Scientist: The target is a NIL domain-containing protein from Zeaxanthinibacter, possibly just one domain of it: MKVLAHVKDFSSISDKMKIQRNLSKIMNVRILDSDLHTQALTILCGNEFALEQAIRELDRIGLPATFQVLNGQKRSSERSPQPVI

The starting binder is a nanobody, numbered sequentially along its chain: QVQLQESGGGLVQPGGSLRLSCAASGRTSSGYYSGWFRQAPGKGREFVASIRWDGGSTDYTDSVKGRFTISRDNAKNTMYLQMNNLKPEDTATYYCARLLTSDRDFTESTVLHWGQGTQVTVSS

The two are predicted to dock like this:
């Protein structure tokens, strides 16, 4: 799943290096892009547990974020037929 | 289909109490934050309460502070909402949710998974 993170405190090259160093340690997490000017991070997560670890790690290093699964990215639960209300 | 299942809704008189449960099944994680939203007739879904994965942080919308208590049992992978001193304004469908935030932005747009919803009706 591809995920966009808005990292409200992402403001420096030092923050960018912290993000890269600490998220690279997480199994099934890959940074696709990071942008200081928009405070945006795009990551590829292999599953929900990998996503949860990325959320937790960003908070641990003082860079809490809000995440959005990008439209058109495959999440089985969103693509499953569900009864419409 | 169903990683989250609510229970405990019903009809109650003003001043009464209900306890909602949200059981997660299968291989879903607990999420970093989990919480409750509600939707009254003719309104959008609004945030009610949230709890961090470790139970160490809770948040409530102002209208339920002091009346509702969110809690979590990690051994059972179940989240609870104790609702006391219920008011007609609390009438809504209540949804449990897993939240994609660590900066405490508890809005509909941060929800990864919704439960099916349970009806709470408070009327005299």
């Amino acid at each position: 799943m591809k995920v966009l993170a808005h990292v409200k405190d992402f403001s420096s090259i030092s923050d960018k290096m912290k993000i890269q160093r600490n998220l690279s340690k997480i199994m099934n997490v890959r940074i696709l892009d990071s942008d200081l000017h928009t405070q945006a991070l795009t990551i590829l997560c292999g599953n929900e547990f990998a996503l949860e670890q990325a959320i937790r790690e960003l908070d641990r290093i003082g860079l809490p974020a809000t995440f959005q699964v990008l439209n058109g990215q495959k999440r089985s639960s969103e693509r499953s037929p569900q009864p419409v209300i | 289909q169903v990683q989250l299942q609510e229970s405990g809704g019903g009809l109650v008189q003003p001043g009464g109490s209900l306890r909602l449960s949200c059981a997660a099944s299968g291989r879903t994680s607990s999420g970093y934050y989990s919480g409750w939203f509600r939707q009254a007739p003719g309104k959008g879904r609004e945030f009610v309460a949230s709890i961090r994965w470790d139970g160490g942080s809770t948040d409530y919308t102002d209208s339920v502070k002091g009346r509702f208590t969110i809690s979590r049992d990690n051994a059972k992978n179940t989240m609870y909402l104790q609702m006391n001193n219920l008011k007609p304004e609390d009438t809504a469908t209540y949804y449990c949710a897993r939240l994609l935030t660590s900066d405490r932005d508890f809005t509909e747009s941060t929800v990864l998974h919704w439960g099916q919803g349970t009806q709470v009706t408070v009327s005299s």

Where does it sit?

Colleague: Across a helical face carrying target E48, F49, E52, I55, R56 and D59, and along a strand running from A65 to V69. The binder's CDR1 and CDR2 meet the helical face, while CDR3 pairs with the strand and also reaches target K8, P64 and E48. All the structures and binding effects here are computed, not measured.

Scientist: Should I expect L100M to leave binding intact, or change it?

Colleague: Change it, for the better, by prediction. This CDR3 residue makes a backbone hydrogen bond with target F67 and rests against L51 and F67. Methionine keeps all that and reaches V69, probably because it is longer and more flexible. Binder D103 also gains a backbone bond with target A65. This becomes the working design.

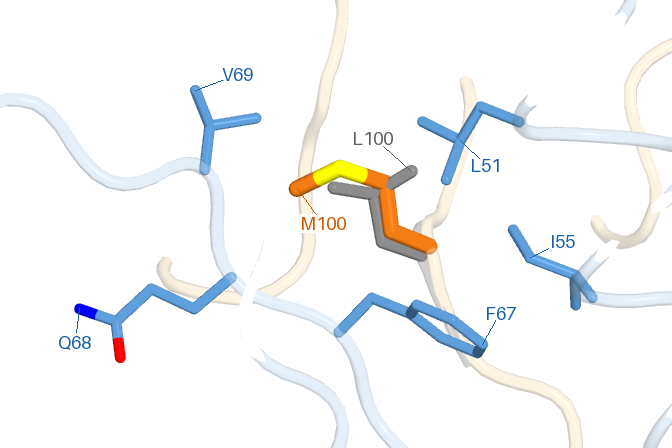
L100M beside target L51, F67 and V69, with the old side chain gray, the new one orange and target residues blue. Throughout, dashed lines are the polar contacts of just the one model drawn; the text counts only contacts that most of the models share.

Scientist: If we introduce S109N, should the binder improve?

Colleague: No meaningful change is expected. Serine and asparagine both merely graze target F67 from this CDR3 position, so we keep serine.

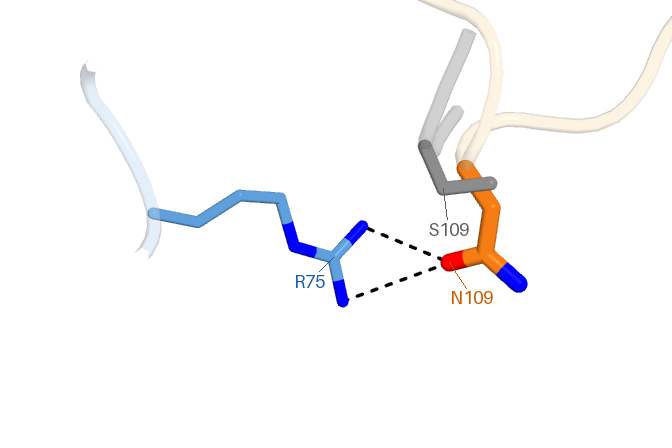
S109N with target R75.

Scientist: Does S102Q favour binding or disfavour it?

Colleague: It strongly disfavours it in the prediction, leaving no reliable binding pose. S102 in CDR3 nestles against target D59 and P64, and bonds to the A65 backbone through both its own backbone and its hydroxyl. Glutamine is probably too long for that space.

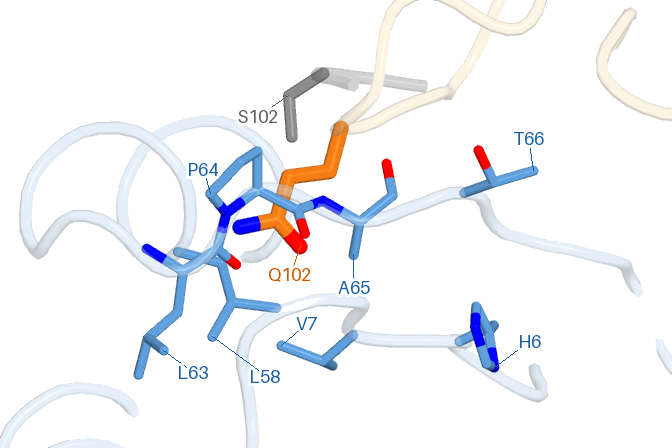
S102Q laid onto the earlier pose, near target P64, A65 and T66.

Scientist: Does S102A/H113N bind less well than the working design?

Colleague: Yes, far less well by prediction, with no dependable pose. Alanine lacks the hydroxyl that bonds to target A65, while asparagine replaces a CDR3 histidine that touches and hydrogen-bonds to target E48. Either mutation, or both, could be responsible.

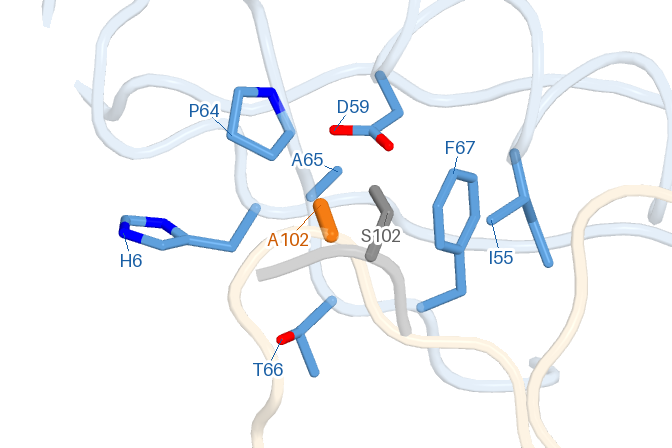
S102A laid onto the earlier pose, near target D59, P64 and A65.

Scientist: Would D103L leave binding intact?

Colleague: No, it is predicted to be much worse, and the pose becomes uncertain. Binder D103 lies against target K8, P64 and A65 and hydrogen-bonds to T66. Leucine is similar in size, but its side chain cannot hydrogen-bond and probably suits a lysine neighbour poorly.

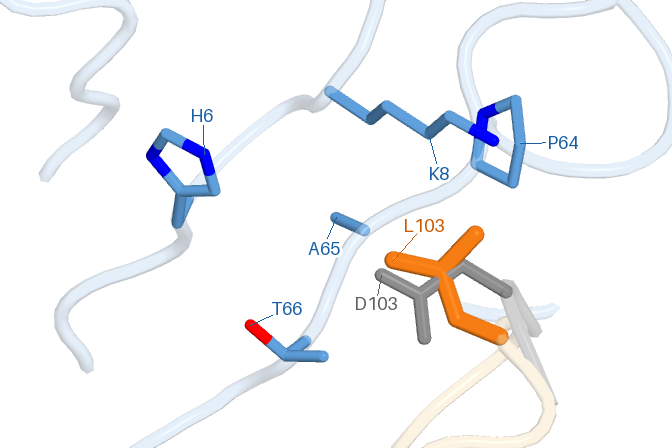
D103L beside target K8, P64, A65 and T66.

Scientist: Should we expect an improvement from M100D/D105T?

Colleague: No, expect a steep decline, without a credible pose. Aspartate would put a charge where methionine meets hydrophobic target L51, F67 and V69. That seems the likelier culprit, since binder D105 only brushes T66, but the mutations aren't separated.

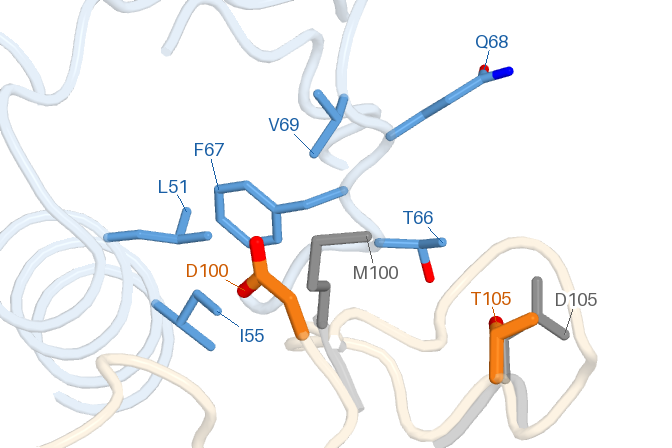
M100D/D105T laid onto the earlier pose, near target L51, T66, F67 and V69.

Scientist: Is L112Y favourable or unfavourable?

Colleague: Favourable, the prediction says. Leucine at this CDR3 position touches only target E48. Tyrosine extends to L51 and E52 as well, and hydrogen-bonds to E52. Binder S30 loses its own bond to E52, but the larger ring and its hydroxyl apparently outweigh that. The working design now carries L100M/L112Y.

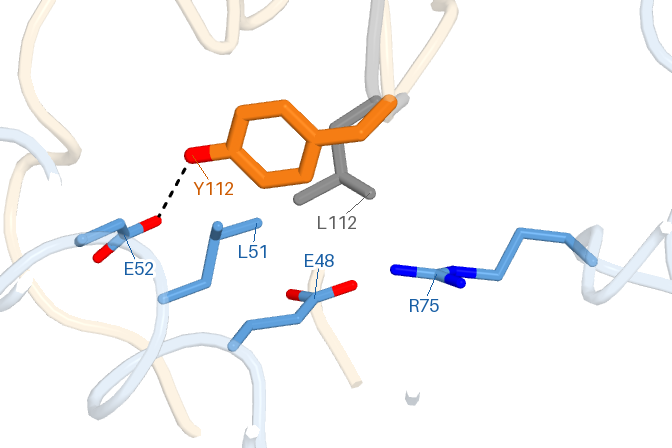
L112Y, with the old binder laid onto the new pose, beside target E48, L51 and E52.

Scientist: Does the S30R mutant bind less well?

Colleague: Yes, less well in the model. Serine in CDR1 just skims target R56, and arginine just skims E52, forming no salt bridge. Repulsion from R56 is conceivable, but such faint contacts don't explain the decline.

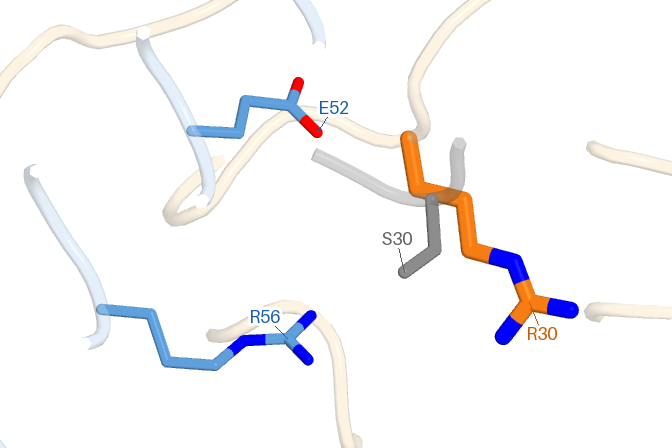
S30R near target E52 and R56.

Scientist: Should I expect Y32A to change binding?

Colleague: Yes, for the worse, as computed. This CDR1 tyrosine covers target I55, R56 and D59 and hydrogen-bonds to D59; alanine retains only I55. Binder R52 picks up a salt bridge with D59, but binder S102, D103 and Y112 lose contacts with target P64, A65 and L51, respectively. We keep tyrosine.

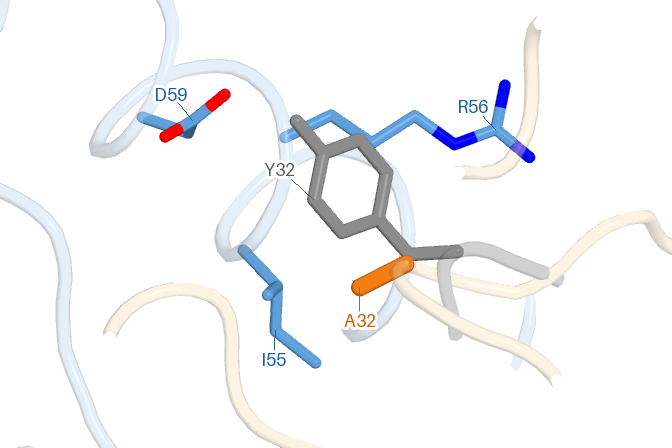
Y32A beside target I55, R56 and D59.

Scientist: If we introduce W53R/S109P, does the binder improve?

Colleague: No, a large decline is expected, and no pose is convincing. W53 in CDR2 lies against target R56, so arginine would replace an aromatic partner with a like charge. Binder S109 hardly contacts the target, but proline could distort CDR3. Both explanations remain open.

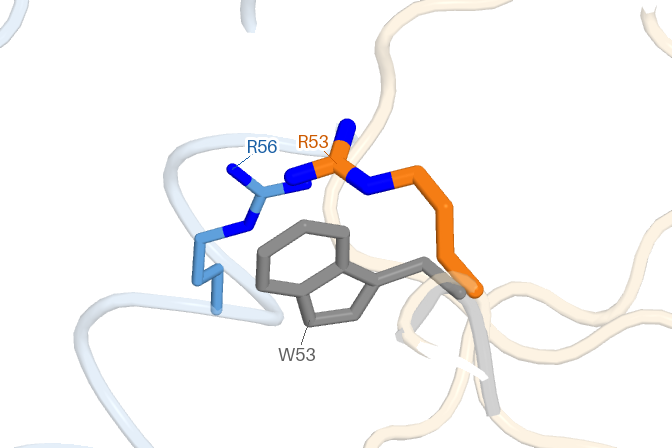
W53R laid onto the earlier pose, beside target R56.

Scientist: Does G31R/W53E favour binding or disfavour it?

Colleague: The prediction strongly disfavours it, again without a trustworthy pose. Glutamate might seem a good partner for target R56, but it sacrifices the tryptophan's broad surface. Meanwhile, arginine adds bulk and charge where binder G31 sits at the fringe of target E52 and R56. I can't divide the blame.

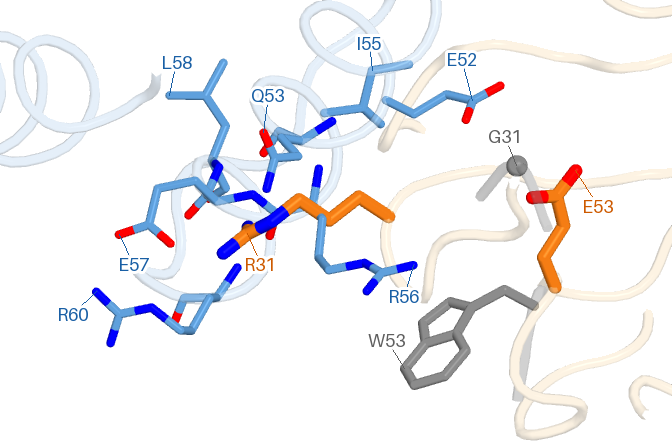
G31R/W53E laid onto the earlier pose, near target E52, I55 and R56.

Scientist: Does Y32A/F106Y bind less well than the working design?

Colleague: No, it is predicted to bind better. Alanine again touches only target I55, but the pose shifts, and binder Y33 now rests against D59 and hydrogen-bonds to it, taking over part of Y32's role. That comes despite losing binder D103's backbone bond with A65 and Y112's contact with L51.

Since Y32A alone is unfavourable, F106Y makes the difference here. Neither residue at CDR3 position 106 touches the target consistently, so I infer an indirect effect, perhaps on loop shape. We don't know what F106Y does alone, and both mutations join the working design.

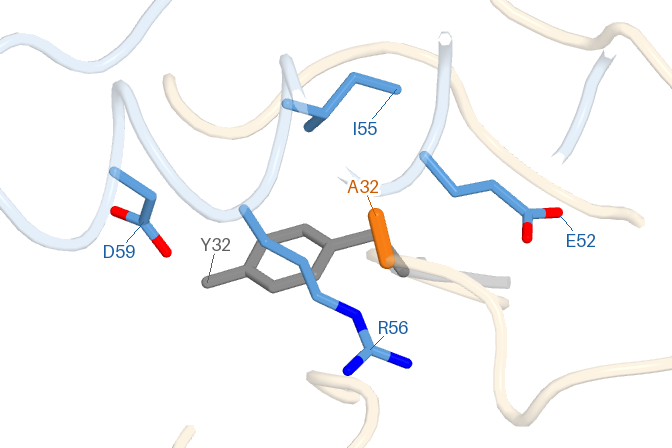
Y32A beside target E52, I55, R56 and D59.

Scientist: Would reverting with M100L leave binding intact?

Colleague: No, predicted binding worsens. Both residues keep the backbone bond with target F67, but methionine now lies along F67, Q68 and V69, whereas leucine meets L51 and F67. Reaching along the strand again seems valuable, so methionine stays.

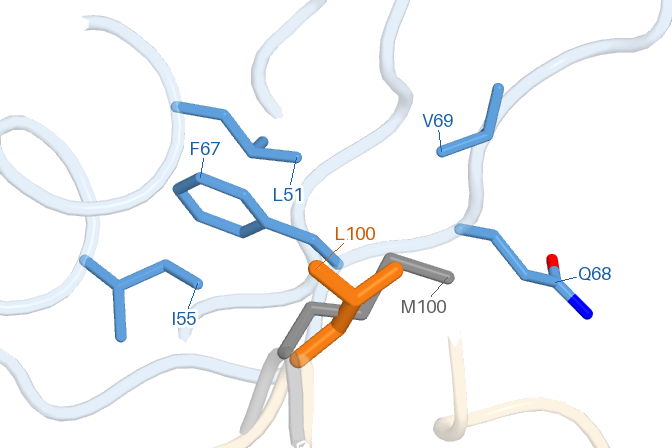
M100L beside target L51, F67, Q68 and V69.

Scientist: Should S102R improve the binder?

Colleague: No, expect a large decline. Arginine might in principle pair with target D59, but it holds no lasting target contact, and serine's bonds to A65 vanish. The pose shifts, breaking the bonds from binder M100 to target F67 and from binder T101 to target T66. New contacts with target L51 and I55 don't compensate. As with glutamine, size is the likely problem.

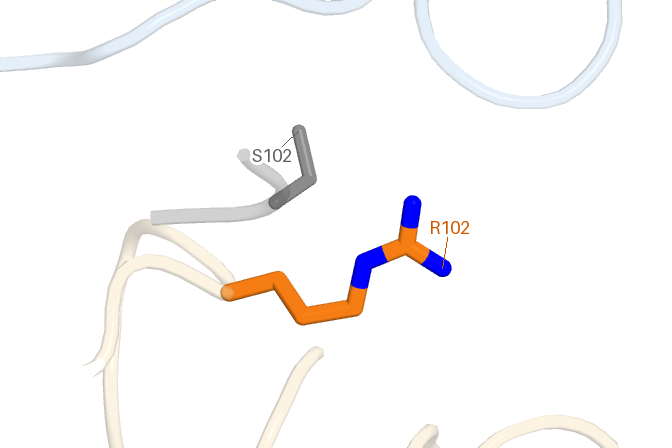
S102R, with the old binder laid onto the new pose and no target residue close enough to be drawn.

Scientist: Which way does D103T push binding?

Colleague: The prediction disfavours it, though less than leucine. Threonine preserves the hydrogen bond to target T66 and the contacts with P64 and A65, but loses K8. Binder S102 also slips off P64, and D105 off T66. Polarity seems to preserve part of aspartate's role, while its charge may suit K8 better.

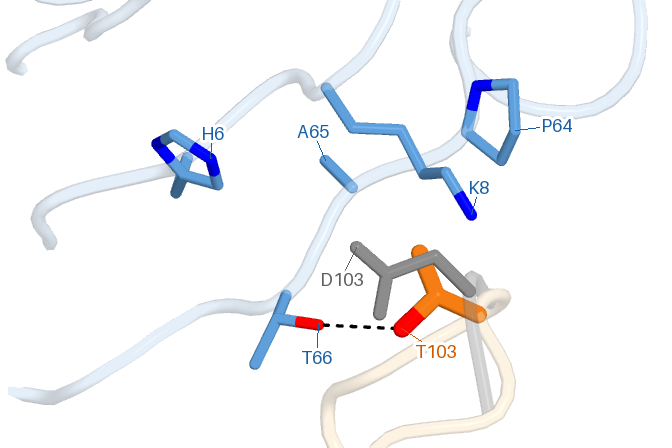
D103T beside target K8, P64, A65 and T66.

Scientist: Does S29T/D105N bind less well?

Colleague: No, about as well, by prediction. In CDR1, threonine preserves serine's contact with target F49 and its hydrogen bond to E52. In CDR3, asparagine touches target T66 as aspartate does. With nothing evidently gained, the working design stands.

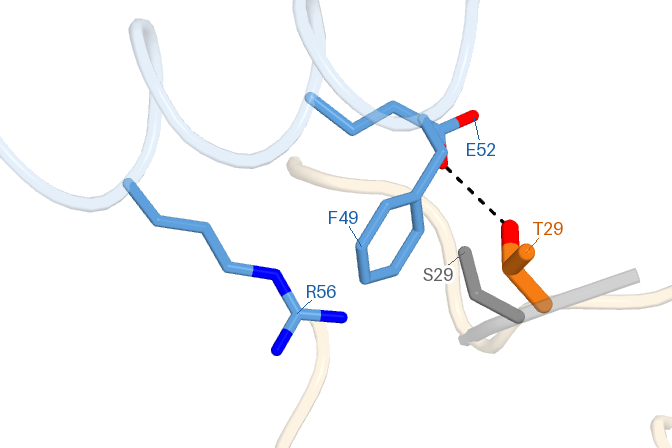
S29T beside target F49, E52 and R56.

Scientist: Should I expect G31S to leave binding intact, or change it?

Colleague: Change it, much for the worse, in the model. The backbone of binder G31 now hydrogen-bonds to target R56. Serine loses that bond and only grazes E52 and R56; the pose shifts, and binder Y33 loses its snug contact with D59. Glycine may allow a close approach or backbone shape that a side chain prevents.

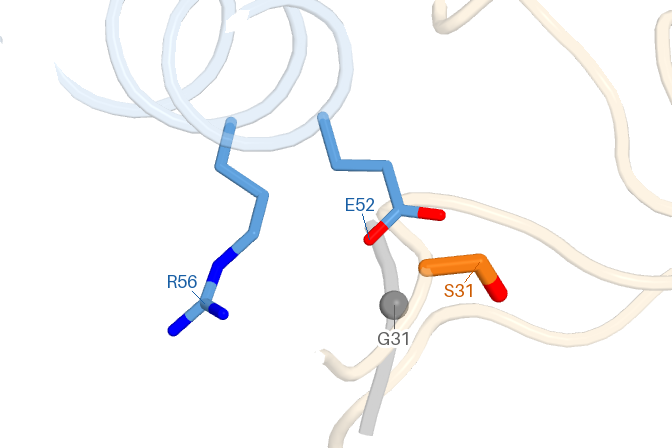
G31S near target E52 and R56.

Scientist: If we introduce S29T/S30G, should we expect improvement?

Colleague: No, a steep decline is expected. Threonine still touches target F49, but the bond to E52 gives way to a backbone bond with R56. Position 30 only skims R56 either way. Binder D103 gains a salt bridge with target K8 but loses its bond to T66. Because S29T is tolerated alongside D105N, I suspect glycine loosens CDR1, though S30G isn't tested alone.

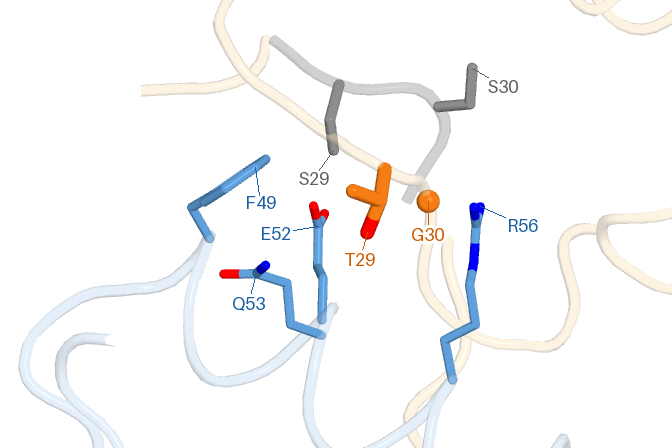
S29T/S30G near target F49, E52 and R56.

Scientist: Which design comes out best?

Colleague: Y32A/L100M/F106Y/L112Y, predicted to bind far better than the start, with a confidently modelled interface. Its sequence is: QVQLQESGGGLVQPGGSLRLSCAASGRTSSGAYSGWFRQAPGKGREFVASIRWDGGSTDYTDSVKGRFTISRDNAKNTMYLQMNNLKPEDTATYYCARLMTSDRDYTESTVYHWGQGTQVTVSS

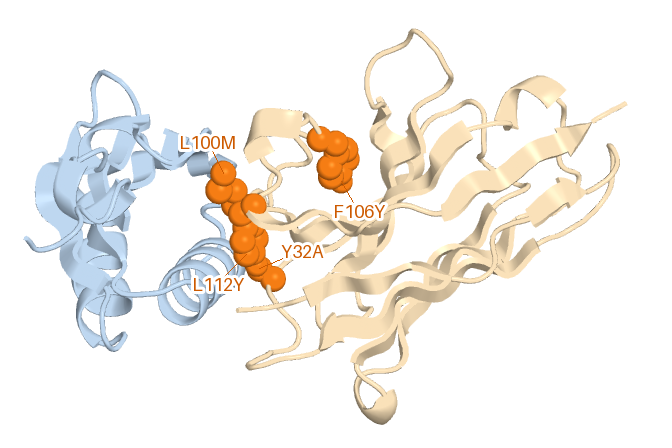
The final complex, with the target pale blue, the binder pale orange and side chains that differ from the start as orange spheres.

Scientist: So what does this target want from a binder?

Colleague: The predictions favour a CDR3 fitted closely to the target's A65 to V69 strand. That means a long, flexible hydrophobic residue at binder position 100, T101 bonding to target T66, a small hydroxyl-bearing serine at 102, and aspartate at 103 beside target K8 and T66.

On the helical face, they favour hydrogen-bonding partners for the acidic residues. Binder S29 and Y112 bond to target E52, which also forms a salt bridge with binder R98. Binder H113 serves E48, and Y33 serves D59. Target R56 meets glycine at binder position 31 and tryptophan at 53, although W53 and H113 are only changed in paired mutants. Alanine at 32 is favoured only in company with Y106.

They argue against bulk at 102, a side chain at 31, a hydrophobic residue at 103, arginine at 30 and, less certainly, charge at 100 or 53. Conservative swaps at 29 and 105 together, or at 109, appear tolerated but bring no predicted gain.